Editing a nanobody against a Microviridae nonstructural protein

Our target was a nonstructural protein from Microviridae sp.: MKTELYTIYDSVAQVHNKPFHQTNRNVAIRTTADLTNDPTTEVSKNPEHYSLFYLGTYDDTNASLELAEPMEHVLNCTELVQQ

The starting nanobody, numbered sequentially along its chain, was: QVQLVESGGGSVQAGGSLRLSCAASGNIDSLNLMGWFRQAPGKEREGVAALNLRSGRTYYADSVKGRFTVSLDNAKNTVYLQMNSLKPEDTALYYCAAMRSDDWYLWMDPEEYDYWGQGTQVTVSA

Predicted structure:
Amino acid sequence: MKTELYTIYDSVAQVHNKPFHQTNRNVAIRTTADLTNDPTTEVSKNPEHYSLFYLGTYDDTNASLELAEPMEHVLNCTELVQQ
Amino acid sequence: QVQLVESGGGSVQAGGSLRLSCAASGNIDSLNLMGWFRQAPGKEREGVAALNLRSGRTYYADSVKGRFTVSLDNAKNTVYLQMNSLKPEDTALYYCAAMRSDDWYLWMDPEEYDYWGQGTQVTVSA
Repeated sequence: MKTELYTIYDSVAQVHNKPFHQTNRNVAIRTTADLTNDPTTEVSKNPEHYSLFYLGTYDDTNASLELAEPMEHVLNCTELVQQ
Repeated sequence: QVQLVESGGGSVQAGGSLRLSCAASGNIDSLNLMGWFRQAPGKEREGVAALNLRSGRTYYADSVKGRFTVSLDNAKNTVYLQMNSLKPEDTALYYCAAMRSDDWYLWMDPEEYDYWGQGTQVTVSA
């Protein structure tokens, strides 16, 4: 089964978080939206510091990793803030 | 189904303001989100702002945050885009769109929208 790999970039720390798997892009965005609007998370407290990136695909049947080159900026977390 | 009619486009000097209107008619009770997109020549269509018709919450692209405001007149089923402090890079064809899905987090994705207006041109001169 192939899954998609994503990171959240922290522009203050200048690092990407550990990659996480999602079924597809819409689920990755939903997860990121939940983080952005959950008051207990760092993302919600400072959404201007965070952005979602797509890295590529991972196939768990053979551990095949196909990276996007370059990685794709998906959105800034501020764009998921509900006002 | 649903018809969307935009108005309010035009030409303005940098720093000026315009207000776009999008009147919705037809089966509007099926809608959860109304949004604004824009497309400049040679560029992809991009999300600008959106409004959740159920919760009243709004969403903005970073490039317009603080300058543009989306609002709703429930009585007229009309969504407005107030555009202030306009810049030449805001020049584009602006589209109104509506989404039946309640997946508000996809508000920037044009493929998630079921209904589209014909577009109204906004031109900002330096």

Every structure and binding effect I'll describe came from computation, with nothing measured at the bench.

The first variant made two edits in the nanobody's CDR3 loop, Asp102Lys and Met108Asn. Per the model, they probably lowered affinity a great deal. Asp102 had no lasting target contact, while Met108 had rested against the target's Leu75 and Glu79. Shorter, polar asparagine may have given up that packing, but the variant could not be placed reliably, and either edit could have been responsible. The starting design remained the current lead.

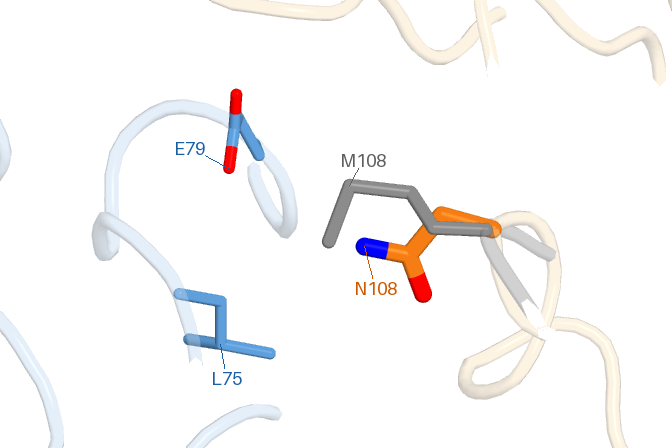
Met108Asn is overlaid on the earlier pose near target Leu75 and Glu79, with the old side chain gray, the new one orange and target residues blue. Only one of the repeated predictions is pictured each time, with dashes for its possible hydrogen bonds; the discussion ignores those that don't recur across predictions.

Next came Tyr105Phe with Glu112Ser, both in CDR3. Predicted binding went sharply down. Tyr105 had lain against Ile29 and Arg30 on a target helix, and Glu112 had grazed the target's Asn26. Afterward, no convincing binding arrangement emerged. Phenylalanine keeps the ring, so the missing hydroxyl, the missing acid or both may have mattered.

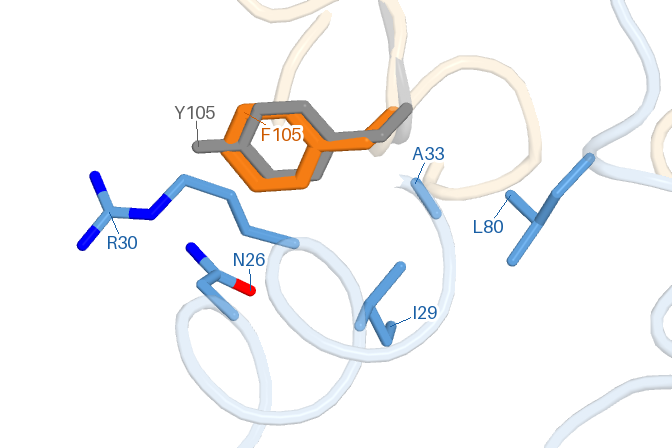
Tyr105Phe is overlaid on the earlier pose beside target Ile29, Arg30 and Ala33.

Under Thr58Pro in CDR2 and Tyr105Leu in CDR3, the interface was expected to become far weaker. Thr58 had shared a backbone hydrogen bond with the target's terminal Gln83. Proline constrains the backbone and lacks an amide hydrogen, while leucine removes the flat ring that met the helix. Either could have hurt, though the new geometry was too uncertain to say.

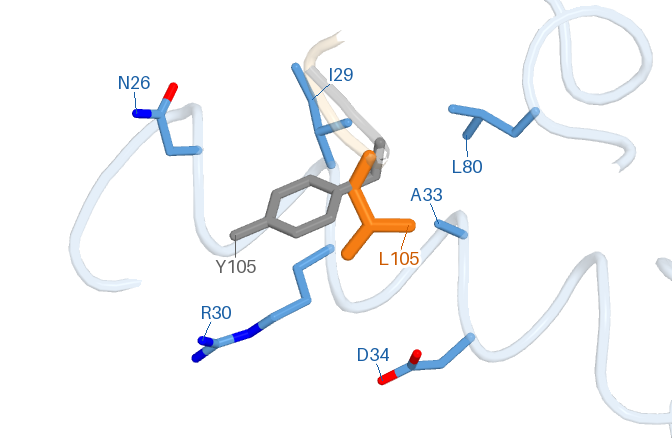
Tyr105Leu is superimposed on the earlier pose near target Ile29, Arg30 and Ala33.

Then came Met108Lys alone. On the prediction, I'd call it a winner for binding. Methionine had touched the target's Leu75 and Glu79. Lysine kept the packing with Glu79 and added a salt bridge, as suits a long carbon chain with a positive tip. That pairing apparently outweighed losing both the Leu75 contact and the packing of binder Asp62 against target Asn76. This variant became the current lead.

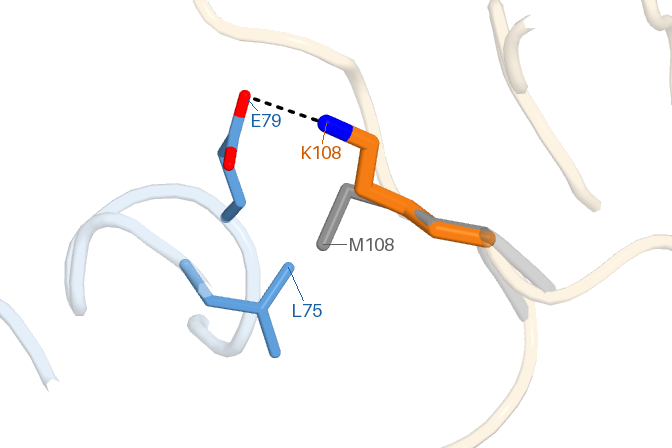
Met108Lys is shown with target Leu75 and Glu79.

The next variant combined Asn52Leu and Tyr59Ile in CDR2. Per the model, they probably boosted affinity. Asn52 had lacked a steady partner, whereas leucine brushed the target's Gln82. Isoleucine gave up Tyr59's hydrogen bond to Gln82 but still leaned against it, and the binder's Trp104 gained contact with target Leu80. Perhaps the target's tail settled more snugly, though neither edit could be credited alone. Both joined Met108Lys in the current lead.

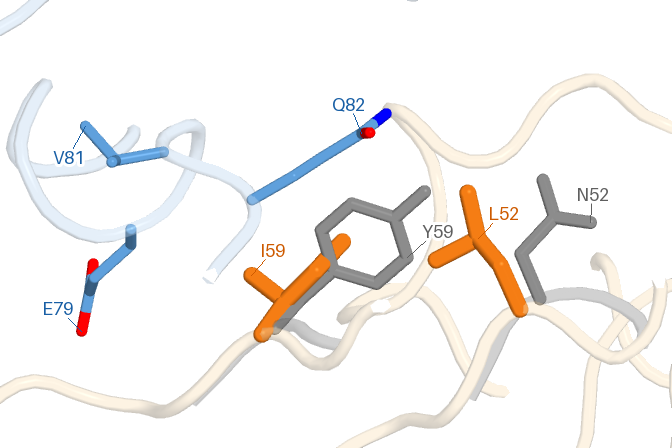
Tyr59Ile and Asn52Leu appear with target Glu79, Val81 and Gln82.

With Leu106Val and Glu112Asp in CDR3, computed binding went down. Leu106 had reached both Asn26 and Ile29 on the target helix, but the shorter valine reached only Asn26. Aspartate turned Glu112's glancing contact with Asn26 into a hydrogen bond. My reading is that this bond did not repay the lost hydrophobic contact, and neither edit was kept.

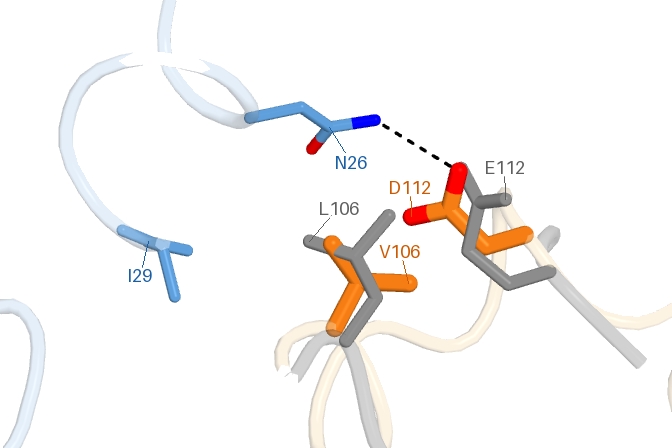
Leu106Val and Glu112Asp appear with target Asn26 and Ile29.

Under Leu52Met in CDR2 and Tyr105Asp in CDR3, the modelled interface became much weaker. In the current lead, Leu52 only skimmed target Gln82, while Tyr105 covered target Ile29, Arg30 and Ala33. The variant had no dependable placement. A small, charged aspartate would plausibly cover that partly nonpolar patch poorly, even with an arginine nearby, although the methionine's share was unknown.

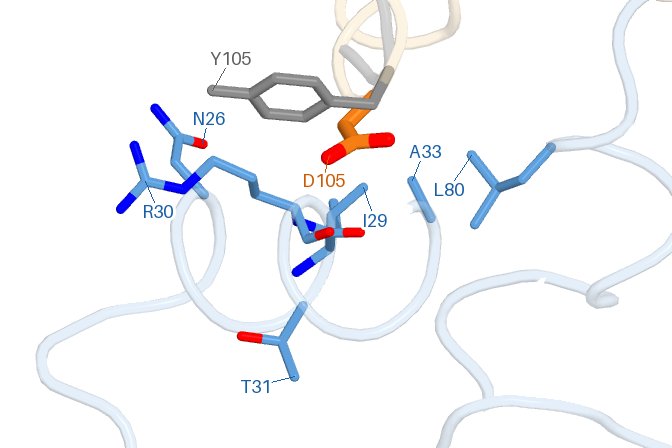
Tyr105Asp is overlaid on the earlier pose beside target Ile29, Arg30 and Ala33.

Another variant changed two CDR3 neighbors through Leu106Tyr and Trp107Lys. I'd call it a heavy loser for predicted binding. Leu106 had sat against target Asn26 and Ile29, and Trp107 had hydrogen-bonded to the backbone of target Glu79. No trustworthy complex was found. Tyrosine may have crowded the helix, and replacing a rigid indole with flexible lysine may have loosened the loop.

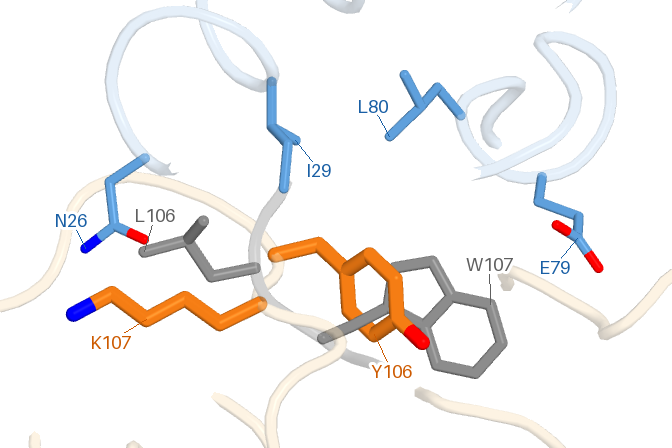
Leu106Tyr and Trp107Lys are set on the earlier pose with target Asn26, Ile29, Glu79 and Leu80.

Tyr105Glu and Leu106Asn followed in the same loop. Per the model, they probably cut affinity severely. The original pair had together covered the target helix at Asn26, Ile29, Arg30 and Ala33, and their replacements could not be positioned with confidence. I suspect two strongly polar side chains made poor partners for Ile29, which offers only hydrocarbon.

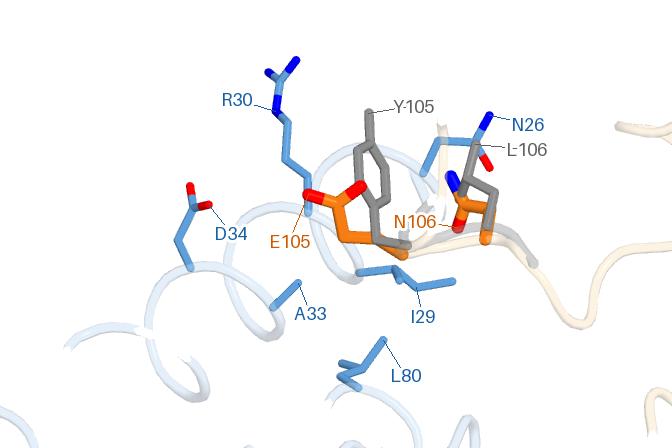
Tyr105Glu and Leu106Asn are set on the earlier pose near target Asn26, Ile29, Arg30 and Ala33.

With Arg54Lys in CDR2, predicted binding more or less stayed put. Neither side chain made a persistent contact with the target, and both carry a positive charge, so the interface presumably felt little difference. The current lead kept its arginine.

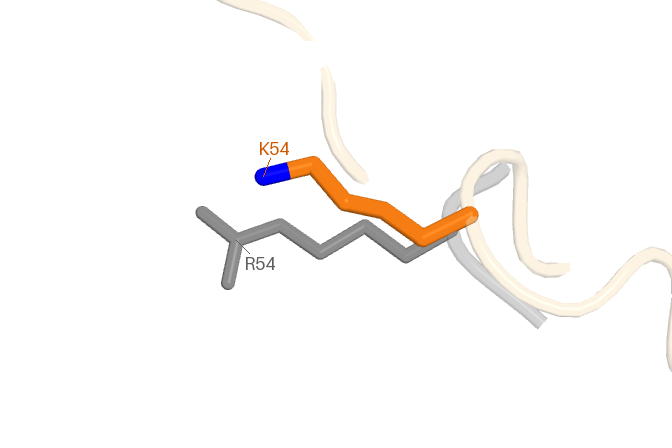
Arg54Lys is shown with no target residue near enough to draw.

Under Ile59Val in CDR2 and Trp104Asn in CDR3, the interface was predicted to become far weaker. Ile59 had pressed against target Gln82, while Trp104 had spanned target Ala33, Leu80 and Gln82, linking the helix to the tail. The variant's placement was uncertain. Asparagine could hardly match that span, which offers one explanation, but the side chain at binder position 59 shrank too.

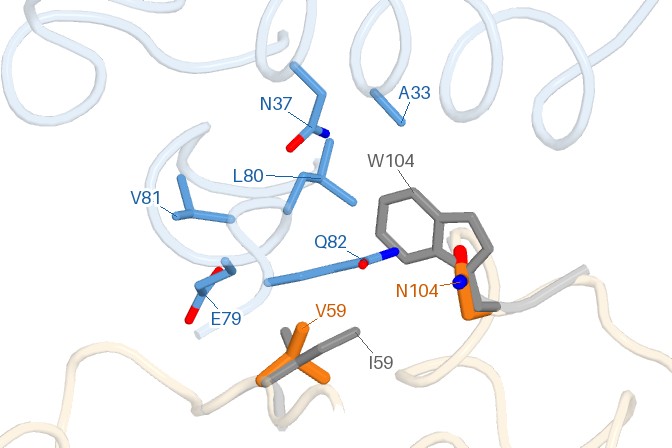
Trp104Asn and Ile59Val are overlaid on the earlier pose near target Ala33, Leu80 and Gln82.

Then came Leu106Phe by itself in CDR3. Going by the computation, I'd call it a big loser for binding. Phenylalanine still met target Asn26 and Ile29, just as leucine had. The losses appeared next door, where binder Trp104 parted from target Ala33 and binder Tyr105 from target Ile29. The larger ring seems to have kept its own contacts at its neighbors' expense, which is why it pays to look beyond the edited residue.

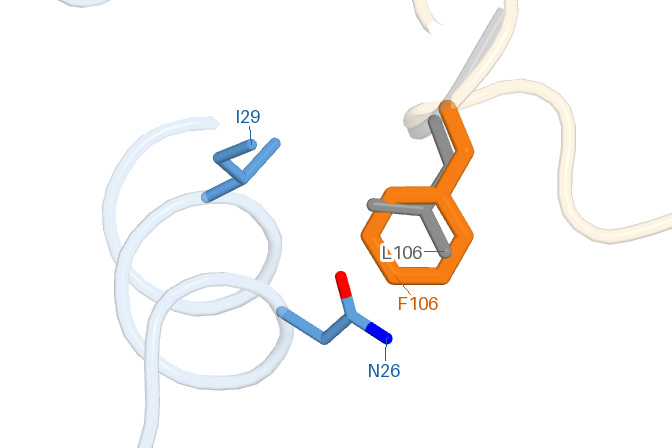
Leu106Phe is shown against target Asn26 and Ile29.

The next variant paired Arg57Tyr in CDR2 with Tyr105Trp in CDR3. Per the model, affinity probably fell steeply. Arg57 had lain along target Gln82 and Gln83, and Tyr105 across target Ile29, Arg30 and Ala33. No clear binding geometry remained. The new rings may have disturbed the fit at the tail, the helix or both, and this pair could not separate those possibilities.

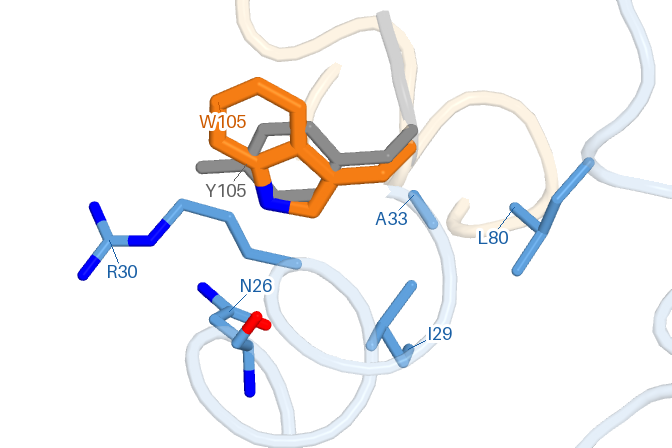
Tyr105Trp is superimposed on the earlier pose near target Ile29, Arg30 and Ala33.

With Thr58Val and Ile59Pro in CDR2, modelled binding went a long way down. Valine preserved threonine's backbone hydrogen bond with target Gln83. Proline, however, lost isoleucine's packing against target Gln82 and only grazed target Glu79 and Val81. That loss, or proline's backbone constraints, may have mattered, although a cost from valine could not be excluded.

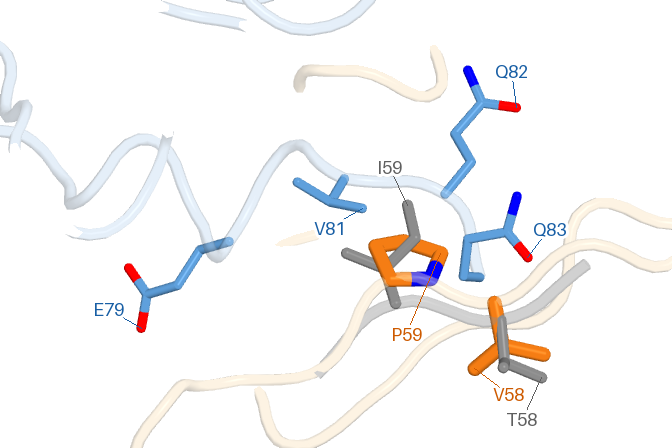
Thr58Val and Ile59Pro appear with target Glu79, Val81, Gln82 and Gln83.

Under Ile59Lys in CDR2 and Tyr105Trp in CDR3, the computed interface became much weaker. Ile59 had supported target Gln82 and Tyr105 had covered the target helix, but the new contacts could not be established. Both variants containing Tyr105Trp fared badly, suggesting that tryptophan fitted poorly there. Each carried a second edit, though, and here the added charge was also a suspect.

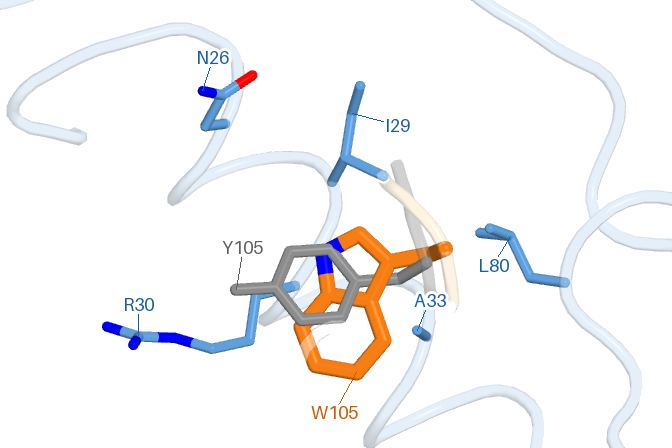
Tyr105Trp is shown near target Ile29, Arg30 and Ala33.

Another variant combined Asp29Ser in the binder's CDR1 with Asp109Glu in CDR3. I'd call this a winner for predicted binding. Binder position 29 had no stable target contact before or after. Asp109 had formed a salt bridge with target Arg25 in the starting design, but no longer held a steady contact in the current lead. Glutamate, one carbon longer, restored the bridge and packed against target Arg25 and Ile29. Extra reach was a plausible explanation, though the edits were never separated. Both were carried into the current lead.

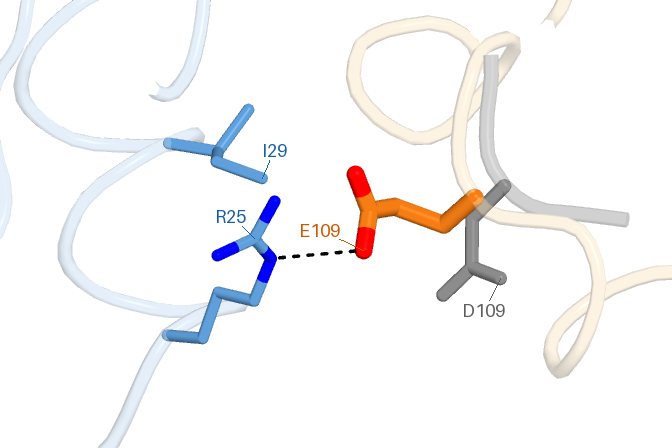
Asp109Glu is shown with target Arg25 and Ile29.

Arg57Tyr was then tried alone in CDR2. Per the model, it probably lowered affinity drastically. In the current lead, Arg57 lay against target Gln82 and Gln83 and hydrogen-bonded to the Gln82 backbone. With tyrosine, no reliable complex emerged, perhaps because a stiff ring could not follow the tail as arginine did. This edit might therefore also have explained the earlier result when it was paired with Tyr105Trp.

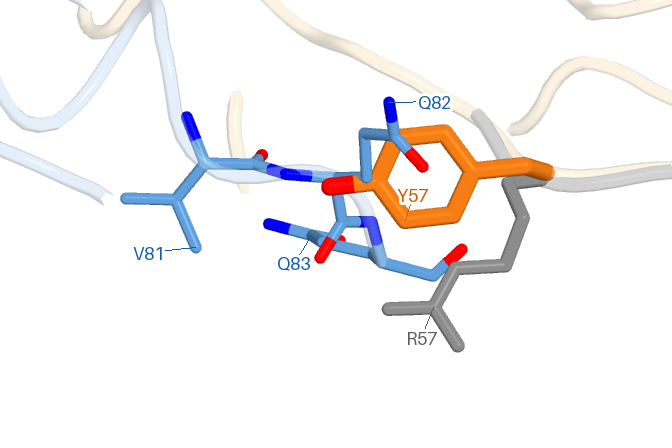
Arg57Tyr is overlaid on the earlier pose beside target Val81, Gln82 and Gln83.

With Trp107Arg in CDR3, expected binding went sharply down. Tryptophan had hydrogen-bonded to the backbone of target Glu79, and the arginine variant could not be placed with any assurance. Arginine can also donate hydrogen bonds, and its charge might seem attractive near a glutamate, so I infer that tryptophan's shape or rigidity mattered as well.

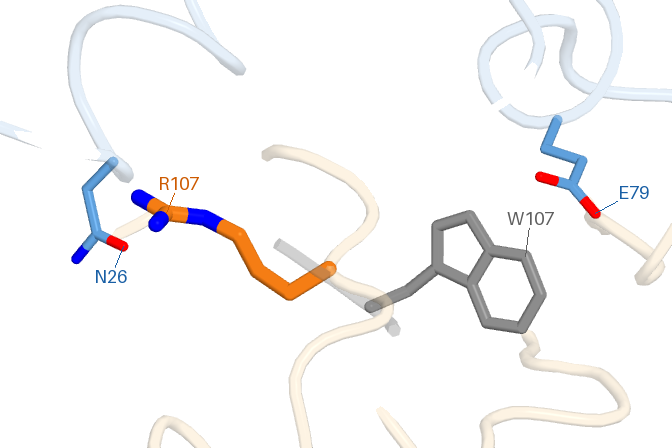
Trp107Arg is set on the earlier pose near target Asn26 and Glu79.

The best design overall carried Asp29Ser, Asn52Leu, Tyr59Ile, Met108Lys and Asp109Glu. It was predicted to bind far better than the starting nanobody, with a confidently modelled interface.

Its sequence was: QVQLVESGGGSVQAGGSLRLSCAASGNISSLNLMGWFRQAPGKEREGVAALLLRSGRTIYADSVKGRFTVSLDNAKNTVYLQMNSLKPEDTALYYCAAMRSDDWYLWKEPEEYDYWGQGTQVTVSA

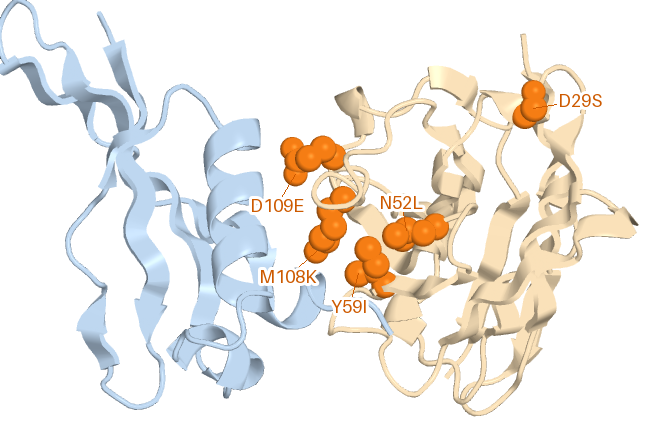
The whole final complex shows the target in pale blue and the binder in pale orange, with side chains that differ from the start as orange spheres.

So what did this target want from a binder? The predictions favored a hydrophobic CDR3 stretch followed by long, charged side chains. Binder Trp104 met target Leu80 and Gln82, Tyr105 and Leu106 covered the target helix around Ile29, and Trp107 bonded to the backbone of target Glu79. Beside them, lysine at 108 paired with target Glu79, and glutamate at 109 reached target Arg25.

Along the target's tail, the predictions favored arginine at binder position 57, a backbone hydrogen bond from 58, and isoleucine at 59 together with leucine at 52. The framework's Tyr60, Asp62 and Lys65 also made contacts, but were never varied.

The predictions argued against phenylalanine at 106, tyrosine at 57 and arginine at 107, each of which hurt on its own. Less directly, since these came in pairs, they discouraged replacing Trp104 or Tyr105, shortening Leu106, and putting proline at 58 or 59. Above all, they favored preserving the close fit of the CDR3 rings and leucine, with complementary charges alongside that were long enough to reach their partners.